Side-chain replacements in a minibinder for an archaeal reverse transcriptase-like protein

The target is a reverse transcriptase-like protein from a Thermoplasmatota archaeon, possibly a single domain of it.

Target sequence: MDNIILEADGAYRGKDGGVASYGYLVKKNTETVREDYNILLDERVTNNYAEYMAVIKGLKWIKDSDLEFGKIIVRSDSQLVVKQVNGEWSVNSDNLKDLHKEVKELIRYFEEKNKSVEIEHVGRENNVEADELSQQALEDHLLAKKLKGEDKKMCPECGEEMVVREGEYGKFWGCTGYPDCDHTEKYEED

Starting binder sequence: VSAAFLRRARRRSLEGLDLLMSNLLTARQRRRMARFVRRFRSYRPPSGADLAELERMIAEVYQ

Co-folded model of the target and the binder:
């Protein structure tokens, strides 16, 4: 009976209002058959919330898939998630109680279909692919936020917006009206 | 390239950034949008084909 591997990771950045992400991948016979990642939008996101959501998203996808298997091996680099799901640690956070219950319900779903689910802790160095997915979602979000937050600078020659560009001599302000407007200005980094 | 075209391109790029900050994109759509927005934000003016592609990506999200 084939095993499938679910590798899961959550990421969180608390600065500027907080943002979380998840990433997971599913492997069968050493072949990656699923990769997914996204931003998590919830008022009370935390690092632990994101770690739980990565496992939940992966298990839900497997539940809805047509994969044939006997066992799911869930890998997480979160000791908290692994120990709480395995019953070694109590779950005291209201935010995590609902997520923990959801993971246990998903495990029961598979067990009722004569499949087993095991969750194990792996070191971060052995969860790199899932980490890269969660980090990619977070990095894209933070870059988009930064780009939207940049000060608007208007070209004095044509009135179009100016943007920072890279040239032979370093960064400079270039007009978005280029090539019809070739106005530039010095860029001073702080 | 006209000023109107560049303003439209900027508006669509900002919409792309809003989508990247949301959870509305699938992983495939997110990868495609992130690569496109970075390319579109480079110092080179976008083509009409680039803008049309960006507009198709945005429209696909709302289908």
């Amino acid at each position: 009976m084939d095993n499938i591997i679910l590798e899961a990771d959550g990421a969180y950045r608390g600065k500027d209002g907080g943002v979380a992400s998840y990433g997971y991948l599913v492997k069968k016979n050493t072949e990656t058959v699923r990769e997914d990642y996204n931003i998590l939008l919830d008022e009370r996101v935390t690092n632990n919330y994101a770690e739980y959501m990565a496992v939940i998203k992966g298990l839900k996808w497997i539940k809805d898939s047509d994969l044939e298997f006997g066992k799911i091996i869930v890998r997480s680099d979160s000791q908290l998630v692994v120990k709480q799901v395995n019953g070694e640690w109590s779950v005291n956070s209201d935010n995590l109680k609902d997520l923990h219950k959801e993971v246990k319900e998903l495990i029961r779903y598979f067990e009722e279909k004569n499949k087993s689910v095991e969750i194990e802790h792996v070191g971060r160095e052995n969860n790199v692919e899932a980490d890269e997915l969660s980090q990619q979602a977070l990095e894209d979000h933070l870059l988009a936020k930064k780009l939207k937050g940049e000060d608007k600078k208007m070209c004095p020659e044509c009135g179009e917006e100016m943007v920072v560009r890279e040239g032979e001599y370093g960064k400079f302000w270039g007009c978005t009206g280029y090539p019809d407007c070739d106005h530039t200005e010095k860029y001073e980094e702080d | 390239v006209s000023a109107a075209f560049l303003r439209r391109a900027r508006r669509r790029s900002l919409e792309g950034l809003d989508l990247l900050m949301s959870n509305l994109l699938t992983a495939r759509q997110r990868r495609r949008m992130a690569r496109f927005v970075r390319r579109f934000r480079s110092y080179r003016p976008p083509s009409g084909a680039d803008l049309a592609e960006l507009e198709r990506m945005i429209a696909e999200v709302y289908q």

All structures and outcomes described here are a model's predictions, and none has been verified by measurement.

In the presence of M21W, predicted binding to the target appears diminished. In the binder's first helix, M21 rests against target H141, A144 and K145, and its backbone hydrogen-bonds to H141. With tryptophan, the binder cannot be placed reliably, perhaps because rigid rings fit poorly where flexible methionine adapts. The starting sequence remains the working design.

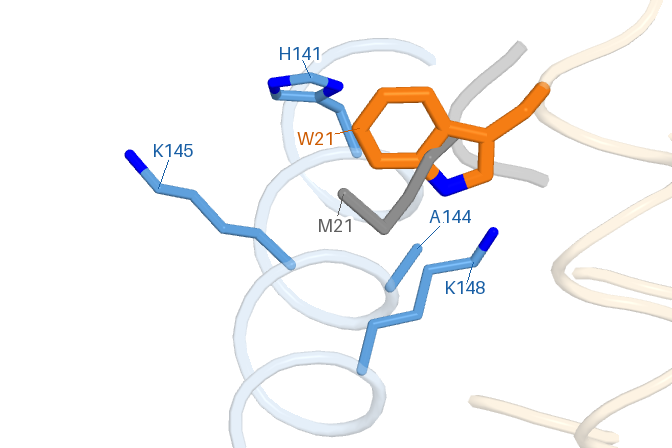
M21W beside target H141, A144, K145 and K148, with the old side chain gray, the new one orange and target residues blue. In every panel, a dashed line is a polar contact in that particular model; the text follows the consensus of the predictions, so the two can differ.

The computed effect of L14I+M21F+L25P is reduced engagement, with no dependable binding arrangement. Binder L14 only grazes target K148, while L25, in the loop between the helices, hydrogen-bonds through its backbone to target N38. Proline lacks a backbone NH, and phenylalanine puts another ring at position 21. Either could hurt, but this variant cannot separate them.

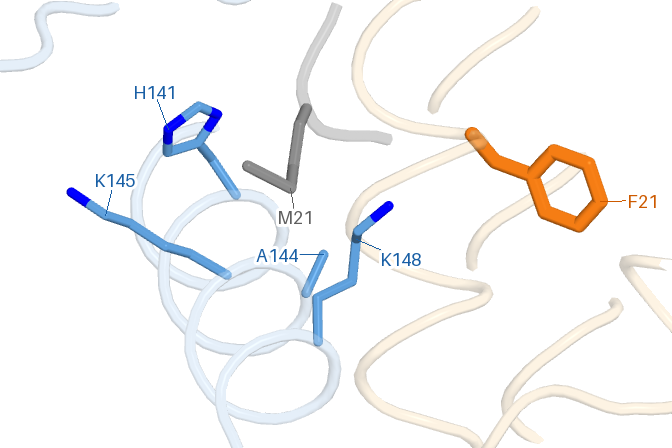
M21F overlaid on the earlier pose, near target H141, A144, K145 and K148.

With R7E, the modelled association seems to improve. R7, in the first helix, has no lasting target contact, whereas glutamate forms a salt bridge with target K153. Binder R10 also gains a salt bridge to target D151, L14 settles against D151, and L20 meets target A144. Placing an acid opposite the lysine probably helps seat the whole helix. This variant becomes the working design.

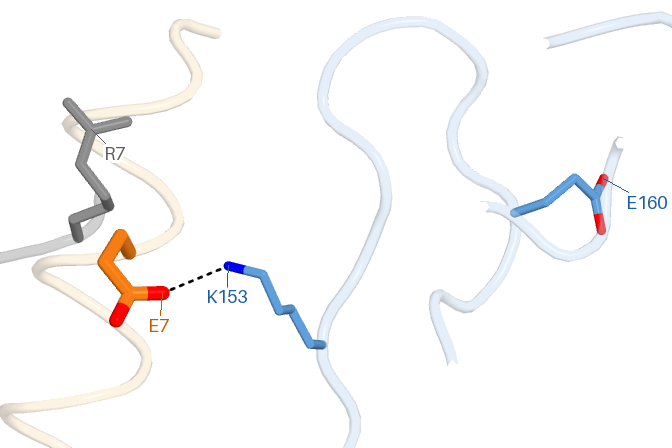
R7E with target K153 and E160.

Predicted binding after L20R is sharply reduced. Binder L20 lies against target A144, and arginine leaves the complex without a trustworthy arrangement. Alanine's small nonpolar surface suits leucine and presumably offers little to compensate a partly buried charge.

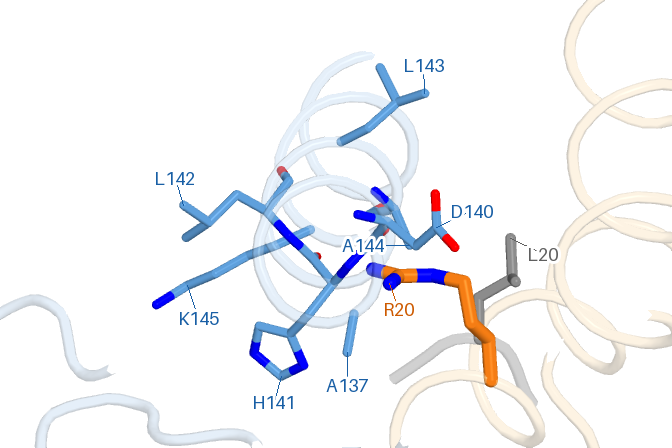
L20R overlaid on the earlier pose, near target D140, H141 and A144.

In the presence of A34F, computed binding appears about the same. In the second helix, A34 just brushes target D140, while phenylalanine reaches D140, L143, A144 and L147. The binder shifts, and its R30 gains a salt bridge to D140 and a hydrogen bond to the backbone of target Y37. However, binder R10 loses its bridge to D151, and L17 and L20 leave A144. Gains on one helix seem to cancel losses on the other, and A34F is not kept.

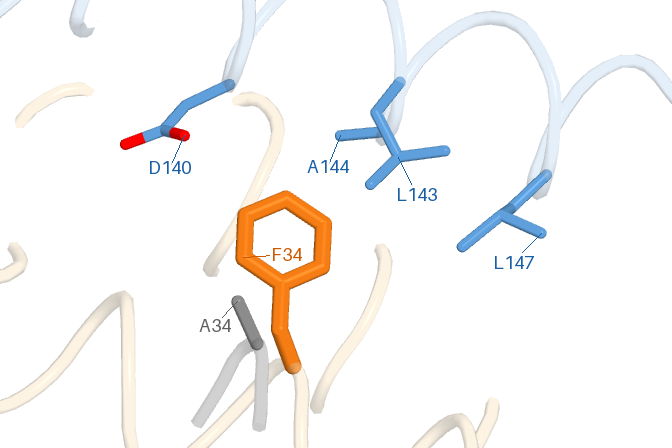
A34F with target D140, L143, A144 and L147, the old binder overlaid on the new pose.

The predicted effect of D18L is a large drop in engagement. D18, in the first helix, forms a salt bridge with target K148. Leucine cannot pair with that charge, and the binder's position becomes uncertain, suggesting that this bridge is an anchor.

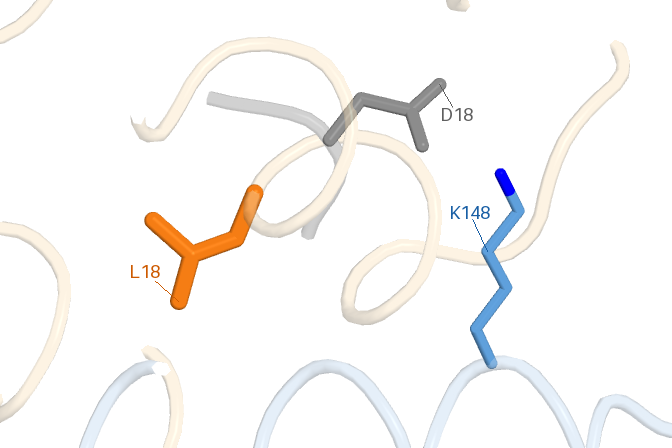
D18L overlaid on the earlier pose, beside target K148.

With L14P, the modelled association seems to deteriorate badly. Binder L14 now leans on target D151, and with proline no clear docking emerges. Proline interrupts a helix's backbone hydrogen bonds, so the damage may reflect a distorted first helix as much as a lost contact.

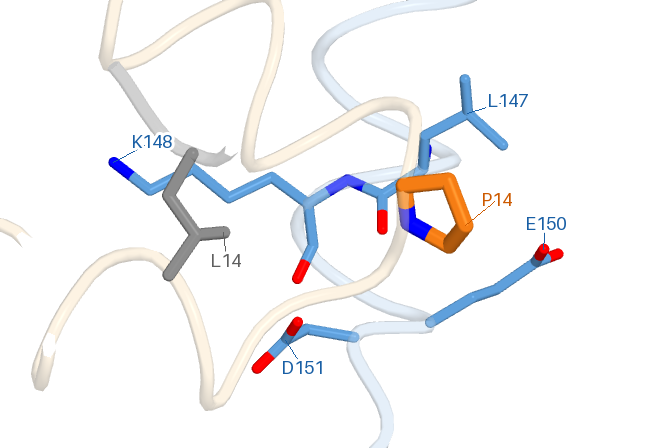
L14P overlaid on the earlier pose, near target L147, K148, E150 and D151.

Computed binding after R30L is greatly reduced. R30, in the second helix, lies against target Y37 and hydrogen-bonds to N38, both on a strand. Leucine is shorter and has no side-chain donor, which may explain why the binder finds no settled position.

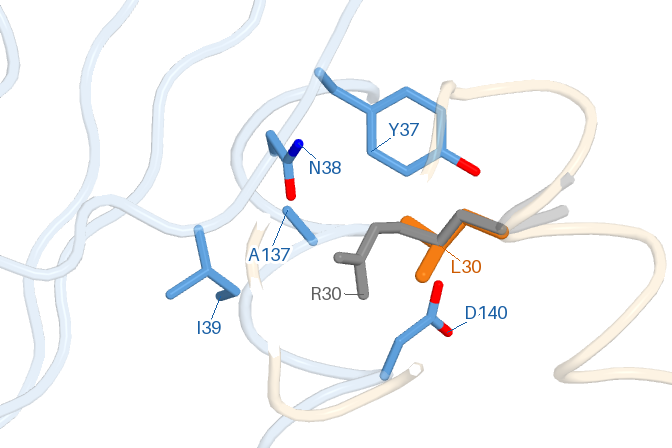
R30L overlaid on the earlier pose, near target Y37, N38, I39 and D140.

In the presence of R30W, predicted binding again appears much diminished, and the placement is unreliable. Tryptophan offers a broad surface and a ring NH, yet does not stand in for arginine at target Y37 and N38. The site seems to need a long, flexible side chain with a polar tip.

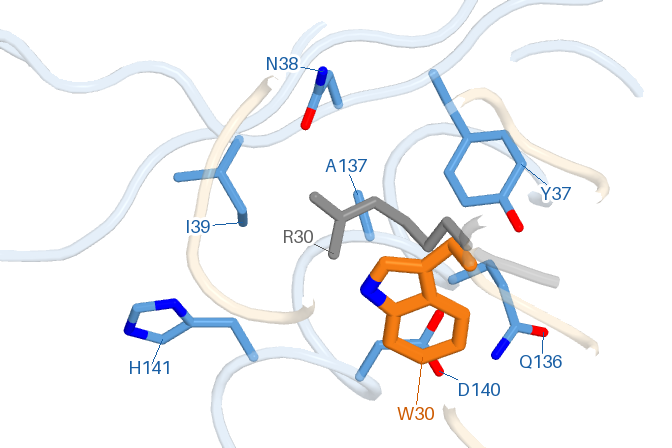
R30W overlaid on the earlier pose, near target Y37, N38, D140 and H141.

The modelled effect of R10K is reduced engagement. In the first helix, R10 forms a salt bridge with target D151 and lies against K153 despite their like charges. Lysine pairs with target E161 instead, and binder A34 gains contact with D140. Charge alone seems insufficient here, and arginine's broad tip may be what holds D151.

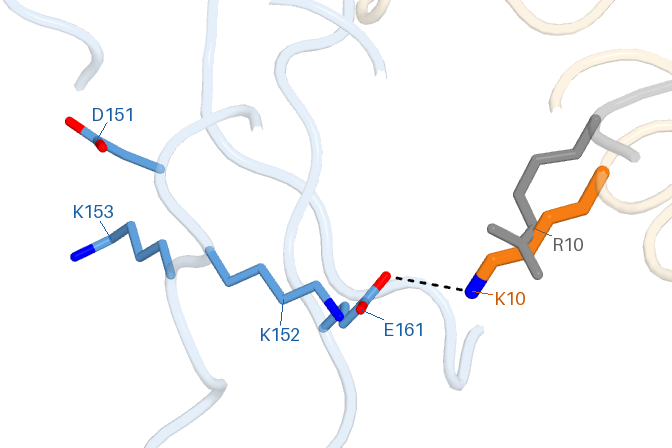
R10K with target D151, K152, K153 and E161.

With A3F+L25Q+R30G, the predicted association seems to deteriorate severely, leaving no credible pose. Near the binder's N-terminus, A3 touches target P156, while L25 and R30 hold target N38. Losing R30 could be enough, given the earlier variants there, but the share of each replacement is unknown.

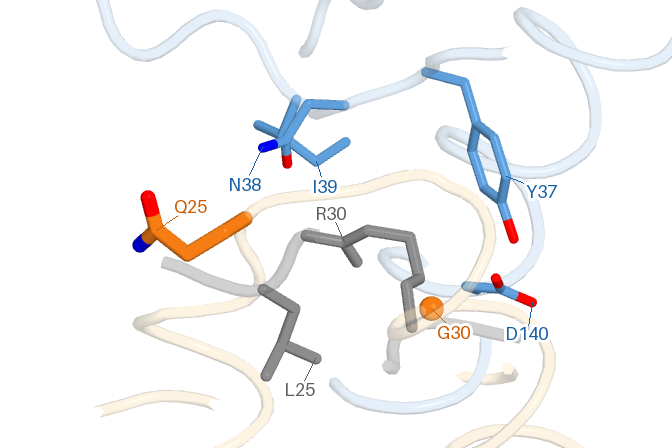
R30G and L25Q overlaid on the earlier pose, near target Y37, N38, I39 and D140.

Computed binding after E7V is reduced. Valine gives up the salt bridge to target K153 without forming a stable contact of its own, and binder L14 slips off target D151. Both contacts arrived with R7E, so that gain probably came from adding an acid and not merely from removing arginine.

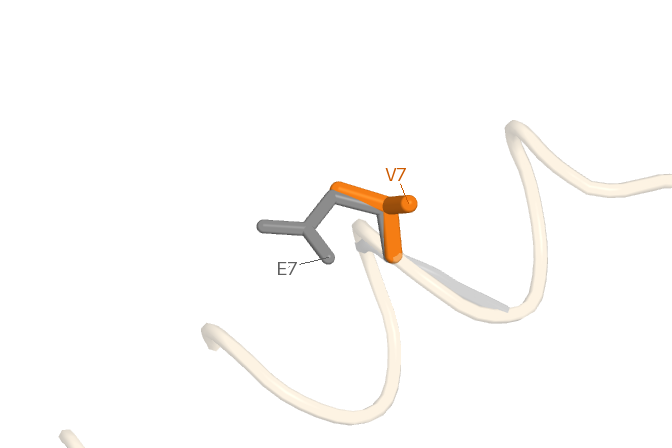
E7V, with the old binder overlaid on the new pose and no target residue near enough to draw.

In the presence of D18M+L20K+N23D, predicted binding appears greatly diminished, and no arrangement is convincing. The variant removes the bridge to target K148 and puts a charge by A144, echoing earlier single replacements. It also alters binder loop residue N23, which touches target L41 and bonds through its backbone to N38. The effect of N23D alone cannot be read from this.

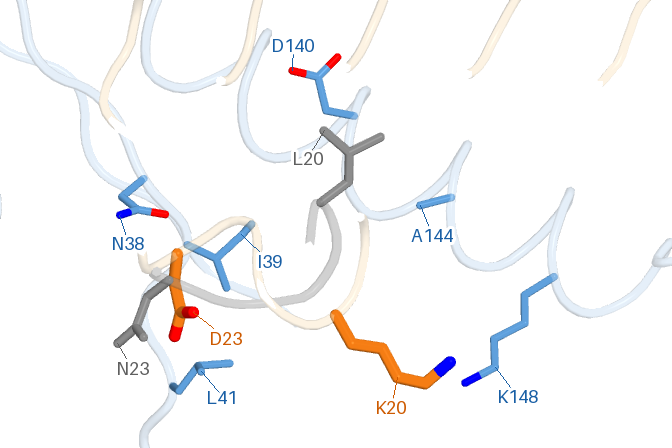
L20K and N23D overlaid on the earlier pose, near target N38, L41, D140 and A144.

The computed effect of R44K is improved engagement. Neither arginine nor lysine at this loop position, beyond the second helix, keeps a target contact. Nearby, binder R41 comes to rest on target L147 and hydrogen-bonds to its backbone. Any benefit seems indirect, and the contacts do not show how lysine causes it. R44K joins R7E in the working design.

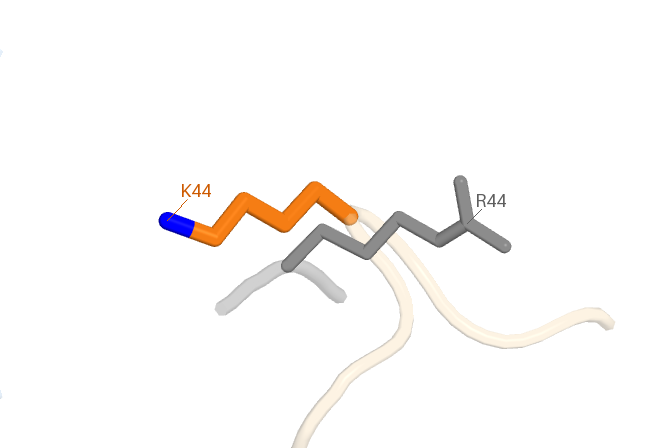
R44K, with no target residue near enough to draw.

With E7L+L25D+R31M, the modelled association seems to deteriorate steeply, and the pose is left in doubt. The variant removes the salt bridges from binder E7 to target K153 and from R31, in the second helix, to target E35. It also puts a charge on the loop that holds target N38. The lost pairings are plausible causes, though none is isolated here.

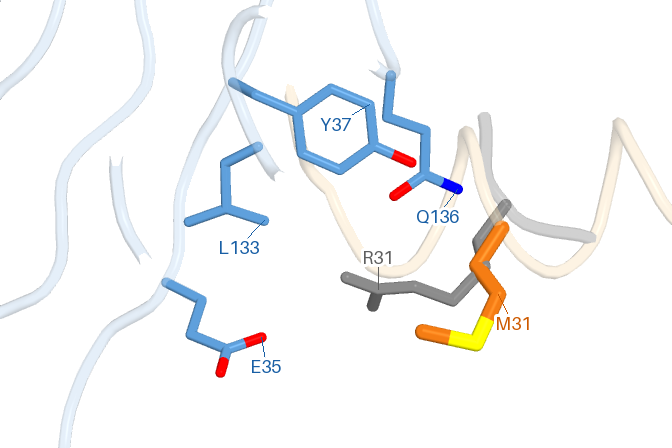
R31M overlaid on the earlier pose, near target E35, Y37, L133 and Q136.

Predicted binding after S13Y+A27V+M33F is greatly improved. In the first helix, S13 has no regular contact, and tyrosine only skims target L147. In the second, A27 touches target Y37, and valine extends this to D36, while position 33 has no sustained target contact before or after. Binder S42 gains hydrogen bonds to target D151 and the backbone of K152. R10 lies less closely against D151 but keeps its salt bridge, and R41 loses its hydrogen bond to L147. The larger side chains may fill the interface or steady the binder's fold, but none can be credited alone. All are kept.

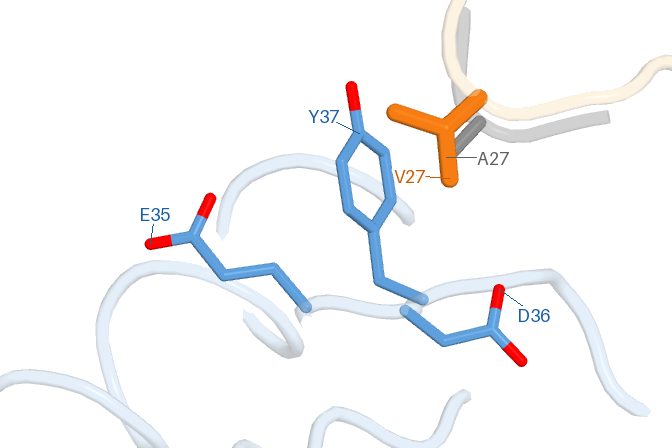
A27V with target E35, D36 and Y37.

The best design overall thus carries R7E+S13Y+A27V+M33F+R44K. Its interface is modelled with confidence, and its predicted binding is far better than that of the starting sequence.

Final binder sequence: VSAAFLERARRRYLEGLDLLMSNLLTVRQRRRFARFVRRFRSYKPPSGADLAELERMIAEVYQ

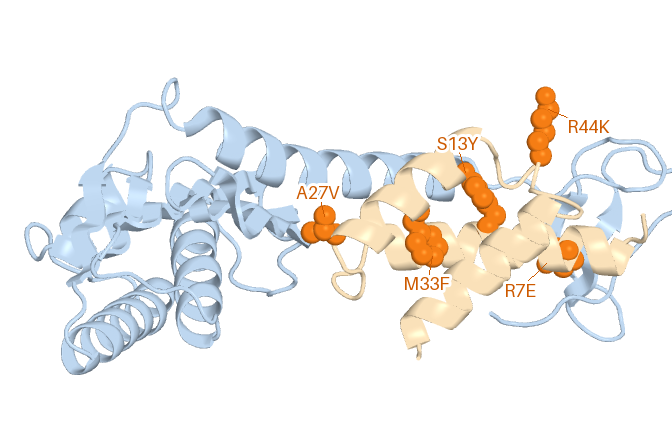
The final complex, with the target pale blue, the binder pale orange and side chains that differ from the start as orange spheres.

Against this target, the predictions favor a first helix that combines matched charges with a nonpolar patch. Binder positions 7 and 18 call for acids facing target K153 and K148, and position 10 for arginine facing D151. Leucines at 17 and 20 and methionine at 21 cover the target helix around A144, with L14 beside D151.

At the target's strand, the predictions favor arginine at binder position 30 for Y37 and N38, alongside the backbone hydrogen bonds from loop positions 23 and 25. The best design also has V27 against target D36 and Y37, R31 paired with E35, R38 paired with D140, and S42 bonded to D151 and K152, though none of these is tested alone. Y13, F33 and K44 accompany predicted gains with little or no direct contact.

The predictions argue against proline within the first helix, a positive charge at 20, a bulky ring at 21, lysine at 10, and nonpolar replacements at 7, 18 or 30. Added bulk, as at 34, brings no expected gain when it displaces contacts elsewhere.